# Editing an antibody Fv against an acyl carrier protein

The target is an acyl carrier protein from Streptomyces: MDARFTALLRPFLKHTGPDDLTLTPDTDLRALGVDSMQAIELLFAVEDTYGITLPDEELNDTTFATAGSLWRVIAAQLPEEAGERTDDGPVPAPGTGADGRATA

The starting Fv, numbered sequentially along each chain: VH: EVQLVESGAEVKKPGSSVKVSCKASGGSFSSHYMSWVRQAPGQGLEWMGRISPLYDVIRYAQKFQGRVTITADESTSTAYMELSSLRSEDTAVYYCARGEEPNSILGFAYWGQGTTVTVSS VL: QSALTQPASVSGSLGQSVTISCTGTSSDVGRYMIVSWYQQHPGKAPNLMIYDTTRASGVSNRFSGSKSGNTASLTISGLQAEDEADYYCSSRANPIETVFGGGTKLTVL

Co-folded model of the target and the binder:
Amino acid sequence: MDARFTALLRPFLKHTGPDDLTLTPDTDLRALGVDSMQAIELLFAVEDTYGITLPDEELNDTTFATAGSLWRVIAAQLPEEAGERTDDGPVPAPGTGADGRATA
Amino acid sequence: EVQLVESGAEVKKPGSSVKVSCKASGGSFSSHYMSWVRQAPGQGLEWMGRISPLYDVIRYAQKFQGRVTITADESTSTAYMELSSLRSEDTAVYYCARGEEPNSILGFAYWGQGTTVTVSS
Amino acid sequence: QSALTQPASVSGSLGQSVTISCTGTSSDVGRYMIVSWYQQHPGKAPNLMIYDTTRASGVSNRFSGSKSGNTASLTISGLQAEDEADYYCSSRANPIETVFGGGTKLTVL
């Protein structure tokens, strides 16, 4: 899982401060407080952060079951390299992150 | 508990720029999106853009792309919106707004008091 | 033009109910229609009333939100004089942009 994704996901989880939880692909999102409303907010945050649109067929309970299941769907929508994002610069897709259509 | 306090009213000439500040208190700053929304006299609300300091994400409405710059200073818990090449139709009240939950881009539960910007020759 | 359509005005008598509609054309990516409702009195900042179908903290239960298809509705029951205000819906227009409806002026007769 991409470090940018784990940083995005961590504030949605109800249990502790920023360093307290080690996220793994098996991390259960519902058990950590991502209910239906939080899943919708998480969807919006993901799409905003990566500048992507998740396919309708992927918007289901299976996708939002674990950190890994959500990441796999996100990675499939990213250009070139699914799941190989680094946290050291802008995302490869122009118009995502801080440098696309936005000015700083 | 959360309060957003904006900078004071401004009177500007066409072609100049304005920079409005929004200082947040009473909660986390970096983990929340901050949006900017304006309202021209007698008109509706218009979303201009948002920033998330934590994710290093800045987004602009296409209408303002190229003229608007949104920034944040985490050390002072202050967001800024700068609008350049001002014209008379930019006369409006400018609000900062944010949600209750971290990462919420909708559901603006907290609003600044509004900054009136008047653009006149 | 807004991607969210509201009636320009609605009216109702004291004690009655009114409903304000908000219809999206392509407002929500992925077919989720999540709408926020705001009340604005003259000279004041907007006030969040409803997020999706849930009342914001401190909002009277006279205010309710509902949705069906691409239309969200704000219903105000037991109209009071202070309910006279402008009402805005808001939602996502695309992965980047948030949009507001054009606003509805509520007049209490």

All structures and effects on binding described here are computed, and none has been tested experimentally.

## VL I96->T

VL I96 sits in CDR-L3, with unknown contacts because the starting design cannot be placed reliably on the target. Does VL I96->T raise, lower or preserve binding?

Prediction: It raises binding greatly, and this mutant becomes the parent sequence. The smaller, polar threonine only grazes target D48 and G51, so its contacts do not explain the size of the gain.

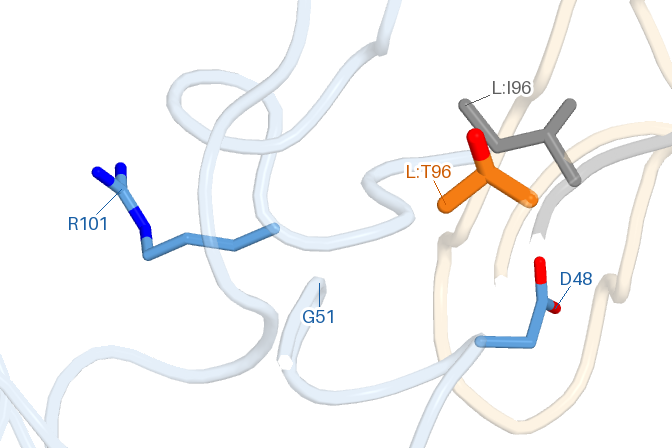
VL I96->T near target D48 and G51, with the old side chain gray, the new one orange and target residues blue. Throughout, dashed lines are the polar contacts of just the one model drawn; the discussion ignores those that don't recur across predictions.

## VH R59->K

VH R59, in CDR-H2, lies against target D48, forming a salt bridge with its side chain and a hydrogen bond to its backbone. On a budget that covers only improved binders, does VH R59->K qualify?

Prediction: It doesn't; binding goes down. The model no longer settles on a pose. Lysine keeps the positive charge, so arginine's reach and broad hydrogen-bonding group probably matter too.

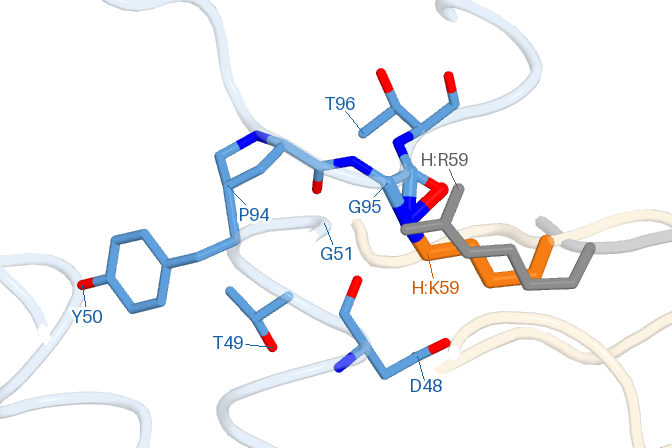
VH R59->K near target D48 and T49.

## VH D56->E, VL R31->N and VL P95->E

VH D56 (CDR-H2) has no stable contact, VL R31 (CDR-L1) forms a salt bridge with target D56, and VL P95 (CDR-L3) rests on target E47 and I52. How do these edits affect the thermodynamic favourability of binding?

Prediction: It falls sharply, and no reliable pose remains. Removing a positive charge and adding a negative one near target acids is a plausible cause, though no edit is isolated.

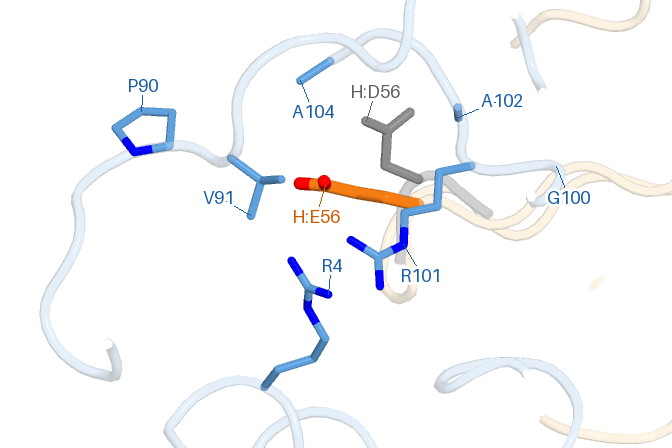
VH D56->E, with target R4, P90 and R101.

## VH N103->Y and VH I105->L

In CDR-H3, VH N103 touches target F12 and VH I105 touches target F44. Do tyrosine and leucine here strengthen, weaken or preserve binding?

Prediction: They strengthen it greatly, and both join the parent sequence. VH Y103 spreads across target P11, F12 and E41 and hydrogen-bonds to Q38, while VH L105 meets target F44 and D48. Broader packing likely helps, but the credit belongs to the pair.

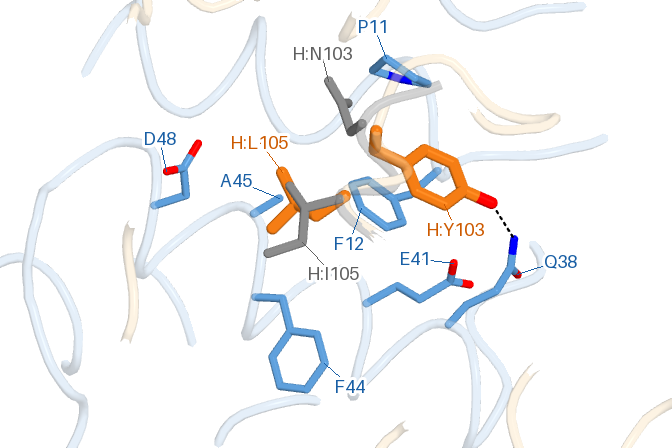
VH N103->Y and VH I105->L near target P11, F12, Q38, E41, F44 and D48.

## VH D56->E and VL P95->T

VH D56 now brushes target R4, and VL P95 leans on target E47. If only better binders are worth making, does this pair of edits qualify?

Prediction: No; binding drops steeply. VH E56 still only brushes target R4, while VL T95 contacts target T53 instead of E47. Proline's rigid ring may help shape CDR-L3, although either edit could be responsible.

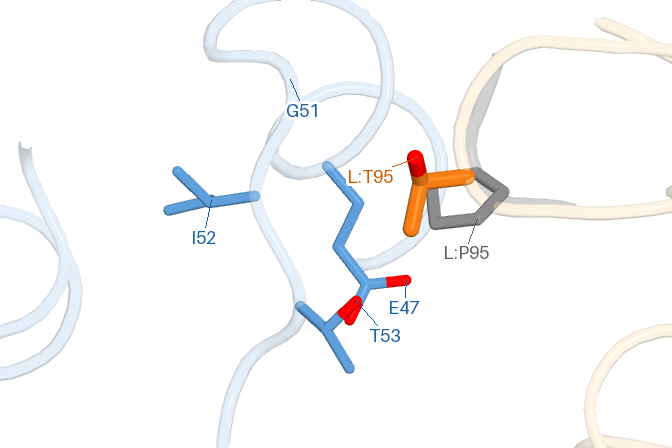
VL P95->T near target E47 and T53.

## VH D56->E, VL R31->N and VL Y51->N

VH D56 grazes target R4. VL R31 forms salt bridges with target E47 and D56 and hydrogen-bonds to the L54 backbone. Framework residue VL Y51 contacts target M37 and hydrogen-bonds to E41. What do these edits do to the favourability of binding?

Prediction: It goes far down, and the pose moves. VH E56 skims target P94, VL N31 makes only a hydrogen bond to target D56, and VL N51 has no lasting contact. The lost salt bridges are a likely contributor.

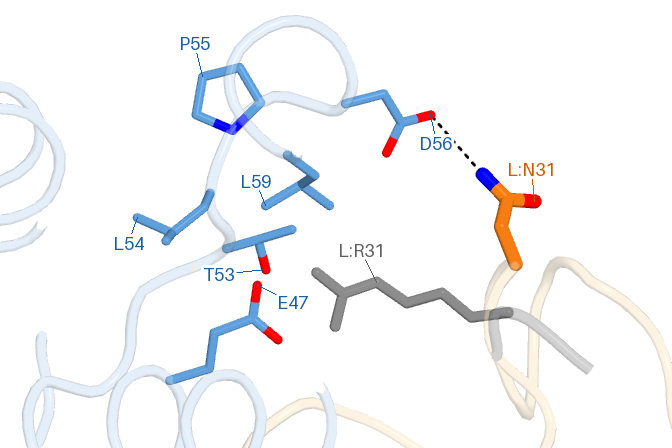
VL R31->N near target E47, L54 and D56.

## VH Y55->L, VH Y103->F and VL Y51->I

VH Y55, in CDR-H2, has no consistent partner. VH Y103 contacts target P11, F12, Q38 and E41, and VL Y51 contacts target M37 and E41. Does replacing these tyrosines raise, lower or preserve binding?

Prediction: It raises binding, and all three edits enter the parent sequence. VH L55 nestles against target A7, L8 and T49 and makes a backbone hydrogen bond with R4. VH F103 covers target L8, P11 and F12, while VL I51 has no stable contact.

Elsewhere, VH S104 and VH L106 engage target E41, VH Y33 loses its hydrogen bond to target D48, and VL I34 leaves target M37 and I40. A better nonpolar fit around target L8 may outweigh the losses, but no single edit can claim the gain.

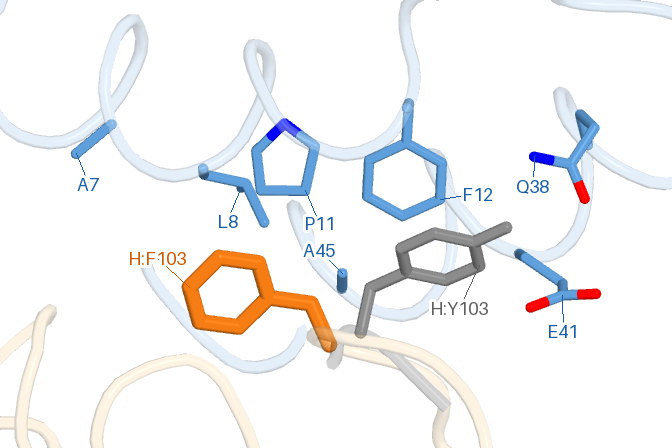
VH Y103->F near target L8, P11, F12 and Q38.

## VH L54->I and VH R59->Y

VH L54, in CDR-H2, just reaches target A7. VH R59 pairs with the charge of target D48 and hydrogen-bonds to the D48 and T49 backbone. Does this mutant earn a place in a budget reserved for improvements?

Prediction: It doesn't; binding is much weaker. VH I54 has no steady partner, and VH Y59 still touches target D48 and bonds to its backbone, but without a salt bridge. Losing that charge probably hurts. VL Y32 also leaves target L43 and VL P95 leaves target E47; new hydrogen bonds to target D48 and Q38 do not appear to compensate.

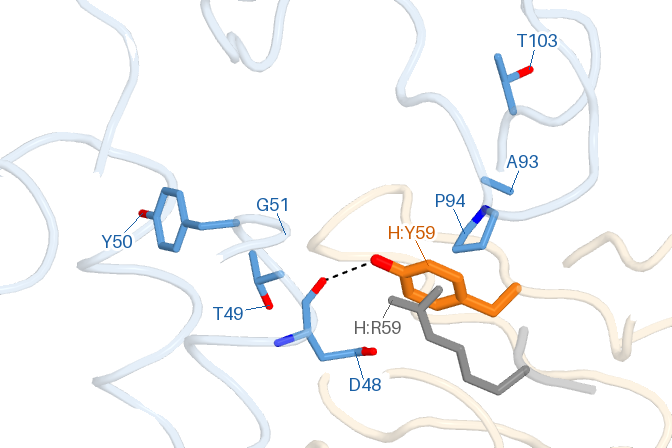
VH R59->Y near target D48 and T49.

## VH R59->N, VH L106->H and VL R31->H

VH R59 pairs with target D48, and VL R31 with target E47 and D56. VH L106, in CDR-H3, lies against target E41 and F44. How does the favourability of binding respond to these edits?

Prediction: It drops a long way. VH N59 hardly reaches target D48, VH H106 keeps only target F44, and VL H31 hydrogen-bonds to target D56. VH S104 also loses its bond to target E41. Removing the arginines from an acidic surface probably explains much of the combined loss.

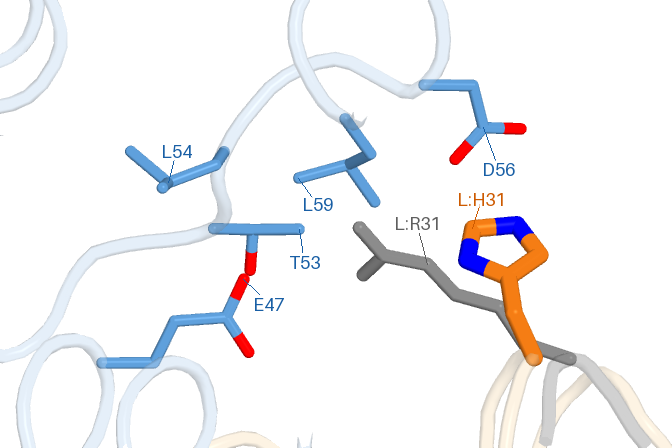
VL R31->H near target E47, L54 and D56.

## VL P95->R

VL P95 sits against target E47 and I52. Does VL P95->R increase, decrease or maintain binding?

Prediction: It decreases binding. In a shifted pose, arginine keeps those partners and adds packing and a hydrogen bond at the backbone of target G51. The contacts do not explain the loss; as with glutamate and threonine here, the loop may miss proline's rigidity.

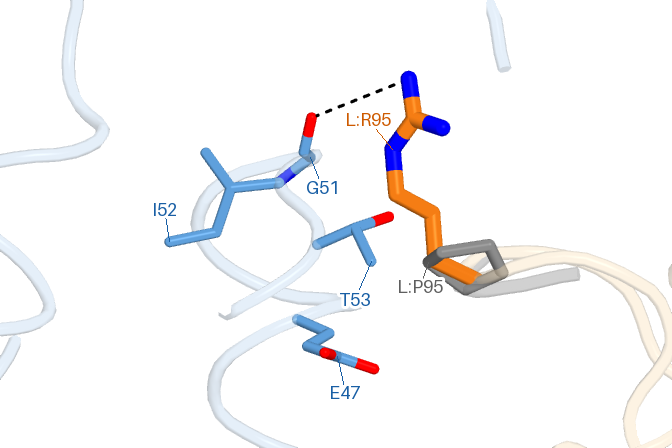
VL P95->R near target E47, G51 and I52.

## VH P102->G, VH F103->L and VL M33->L

In CDR-H3, VH P102 rests on target P11, and VH F103 on target L8, P11 and F12. VL M33, in CDR-L1, makes no regular contact. With funds only for stronger binders, does this mutant qualify?

Prediction: No; binding falls heavily. The pose changes, VH G102 skims target F12, Q38 and E41, and VH L103 moves to target M37. VL L33 still has no steady partner. Backbone hydrogen bonds from VH S104 and VH L105 replace the earlier serine bond to target E41. A floppier loop without its aromatic ring may fail to hold the nonpolar patch.

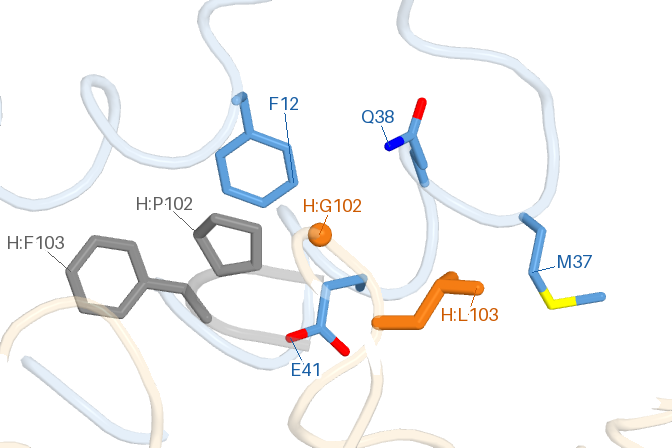
VH F103->L and VH P102->G near target F12, M37, Q38 and E41, with the old binder laid onto the new pose.

## VL R92->M

VL R92, in CDR-L3, lies on target F44 and forms a salt bridge with E47. How does VL R92->M affect the thermodynamic favourability of binding?

Prediction: It goes down. Methionine keeps the packing against target F44 but cannot form the salt bridge, which suggests that the charge pairing matters.

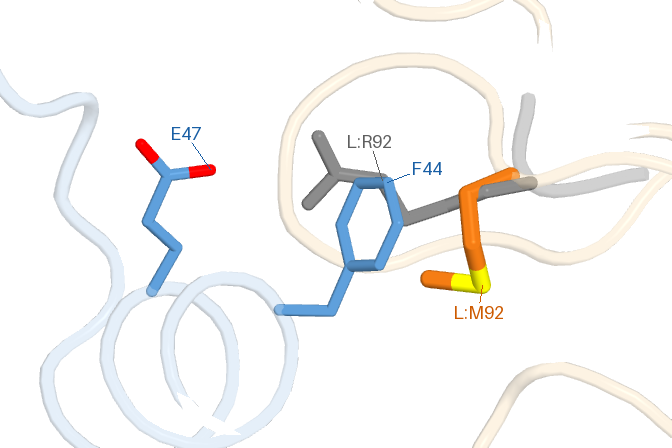
VL R92->M near target F44 and E47.

## VL D52->Y

VL D52, in CDR-L2, makes glancing contact with target M37. Does VL D52->Y raise, lower or preserve binding?

Prediction: It roughly preserves binding, and the parent sequence stays. The pose shifts, but tyrosine also only grazes target M37, so this position seems peripheral.

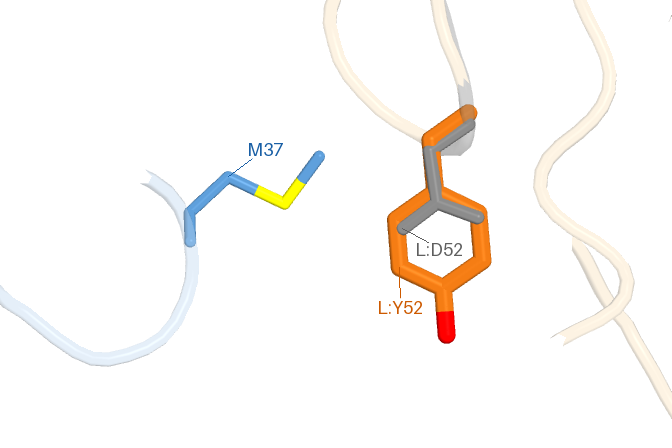
VL D52->Y near target M37, with the old binder laid onto the new pose.

## VH L54->A and VL Y32->A

VH L54 brushes target A7, while VL Y32, in CDR-L1, covers target L43, F44 and L59. Do these alanines qualify for an improvements-only budget?

Prediction: They don't; binding is about flat. VH A54 has no lasting contact, and VL A32 scarcely reaches target F44. VH Y33 regains its hydrogen bond to target D48 and VL R31 settles against target L59, which may offset the lost packing.

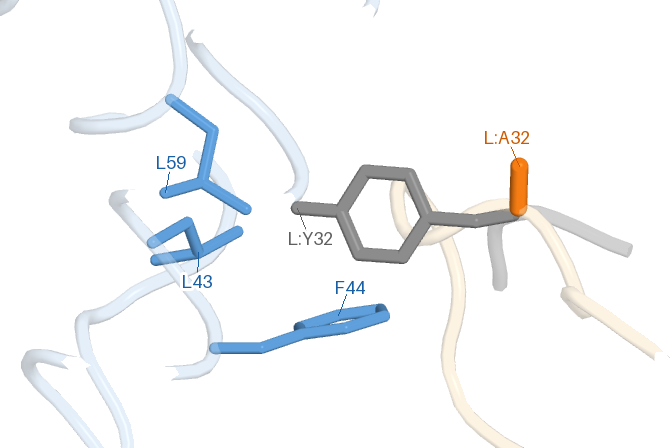
VL Y32->A near target L43, F44 and L59.

## VH I58->T, VH P102->E and VH S104->T

VH I58, in CDR-H2, has no stable contact. VH P102 touches target P11, and VH S104 hydrogen-bonds to target E41. What happens to the favourability of binding with these edits?

Prediction: It is essentially unaffected, and the edits are not kept. VH T58 adds a backbone-to-backbone hydrogen bond with target D88. VH E102 and VH T104 retain the old contacts, which may be why little changes.

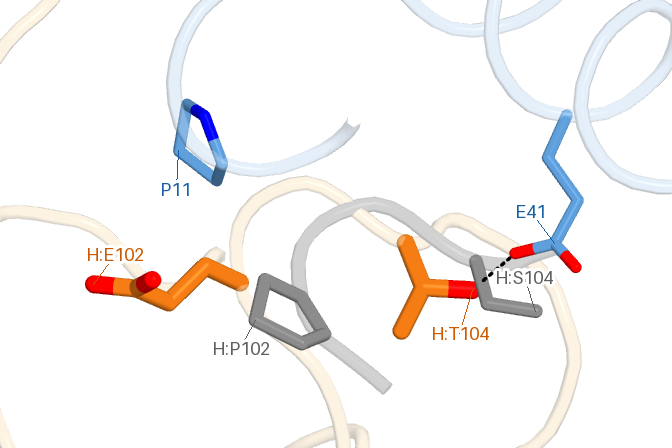
VH P102->E and VH S104->T near target P11 and E41.

## What this target wants from a binder

The best design is the mutant made with VH Y55->L, VH Y103->F and VL Y51->I, which inherits VL I96->T and VH I105->L. Its predicted binding is far better than that of the start, and its interface is modelled with confidence.

Its sequence is: VH: EVQLVESGAEVKKPGSSVKVSCKASGGSFSSHYMSWVRQAPGQGLEWMGRISPLLDVIRYAQKFQGRVTITADESTSTAYMELSSLRSEDTAVYYCARGEEPFSLLGFAYWGQGTTVTVSS VL: QSALTQPASVSGSLGQSVTISCTGTSSDVGRYMIVSWYQQHPGKAPNLMIIDTTRASGVSNRFSGSKSGNTASLTISGLQAEDEADYYCSSRANPTETVFGGGTKLTVL

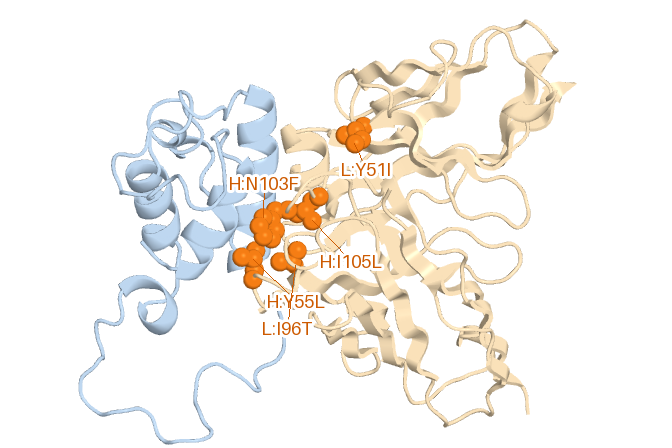
The final complex, with the target pale blue, the binder pale orange and side chains that differ from the start as orange spheres.

The predictions favour arginines facing the target's acids: VH R50 and VH R59 at target D48, VL R92 at target E47, and VL R31 at target E47 and D56. The evidence is cleanest for VH R59 and VL R92, each edited alone.

They also favour nonpolar side chains against the target's helices. VH L55 and the aromatic VH F103 cover the patch formed by target A7, L8, P11 and F12, while VH L105 and VH L106 meet target F44. A small hydroxyl side chain at VH 104 suits target E41. In CDR-L3, proline is preferred at VL 95, and threonine over isoleucine at VL 96.

VL D52 appears tolerant of change, as do VH L54 and VL Y32 when trimmed together. The predictions argue against replacing the salt-bridging arginines, even with lysine at VH 59, against giving up VL P95, and against loosening CDR-H3 while removing its aromatic ring at VH 103.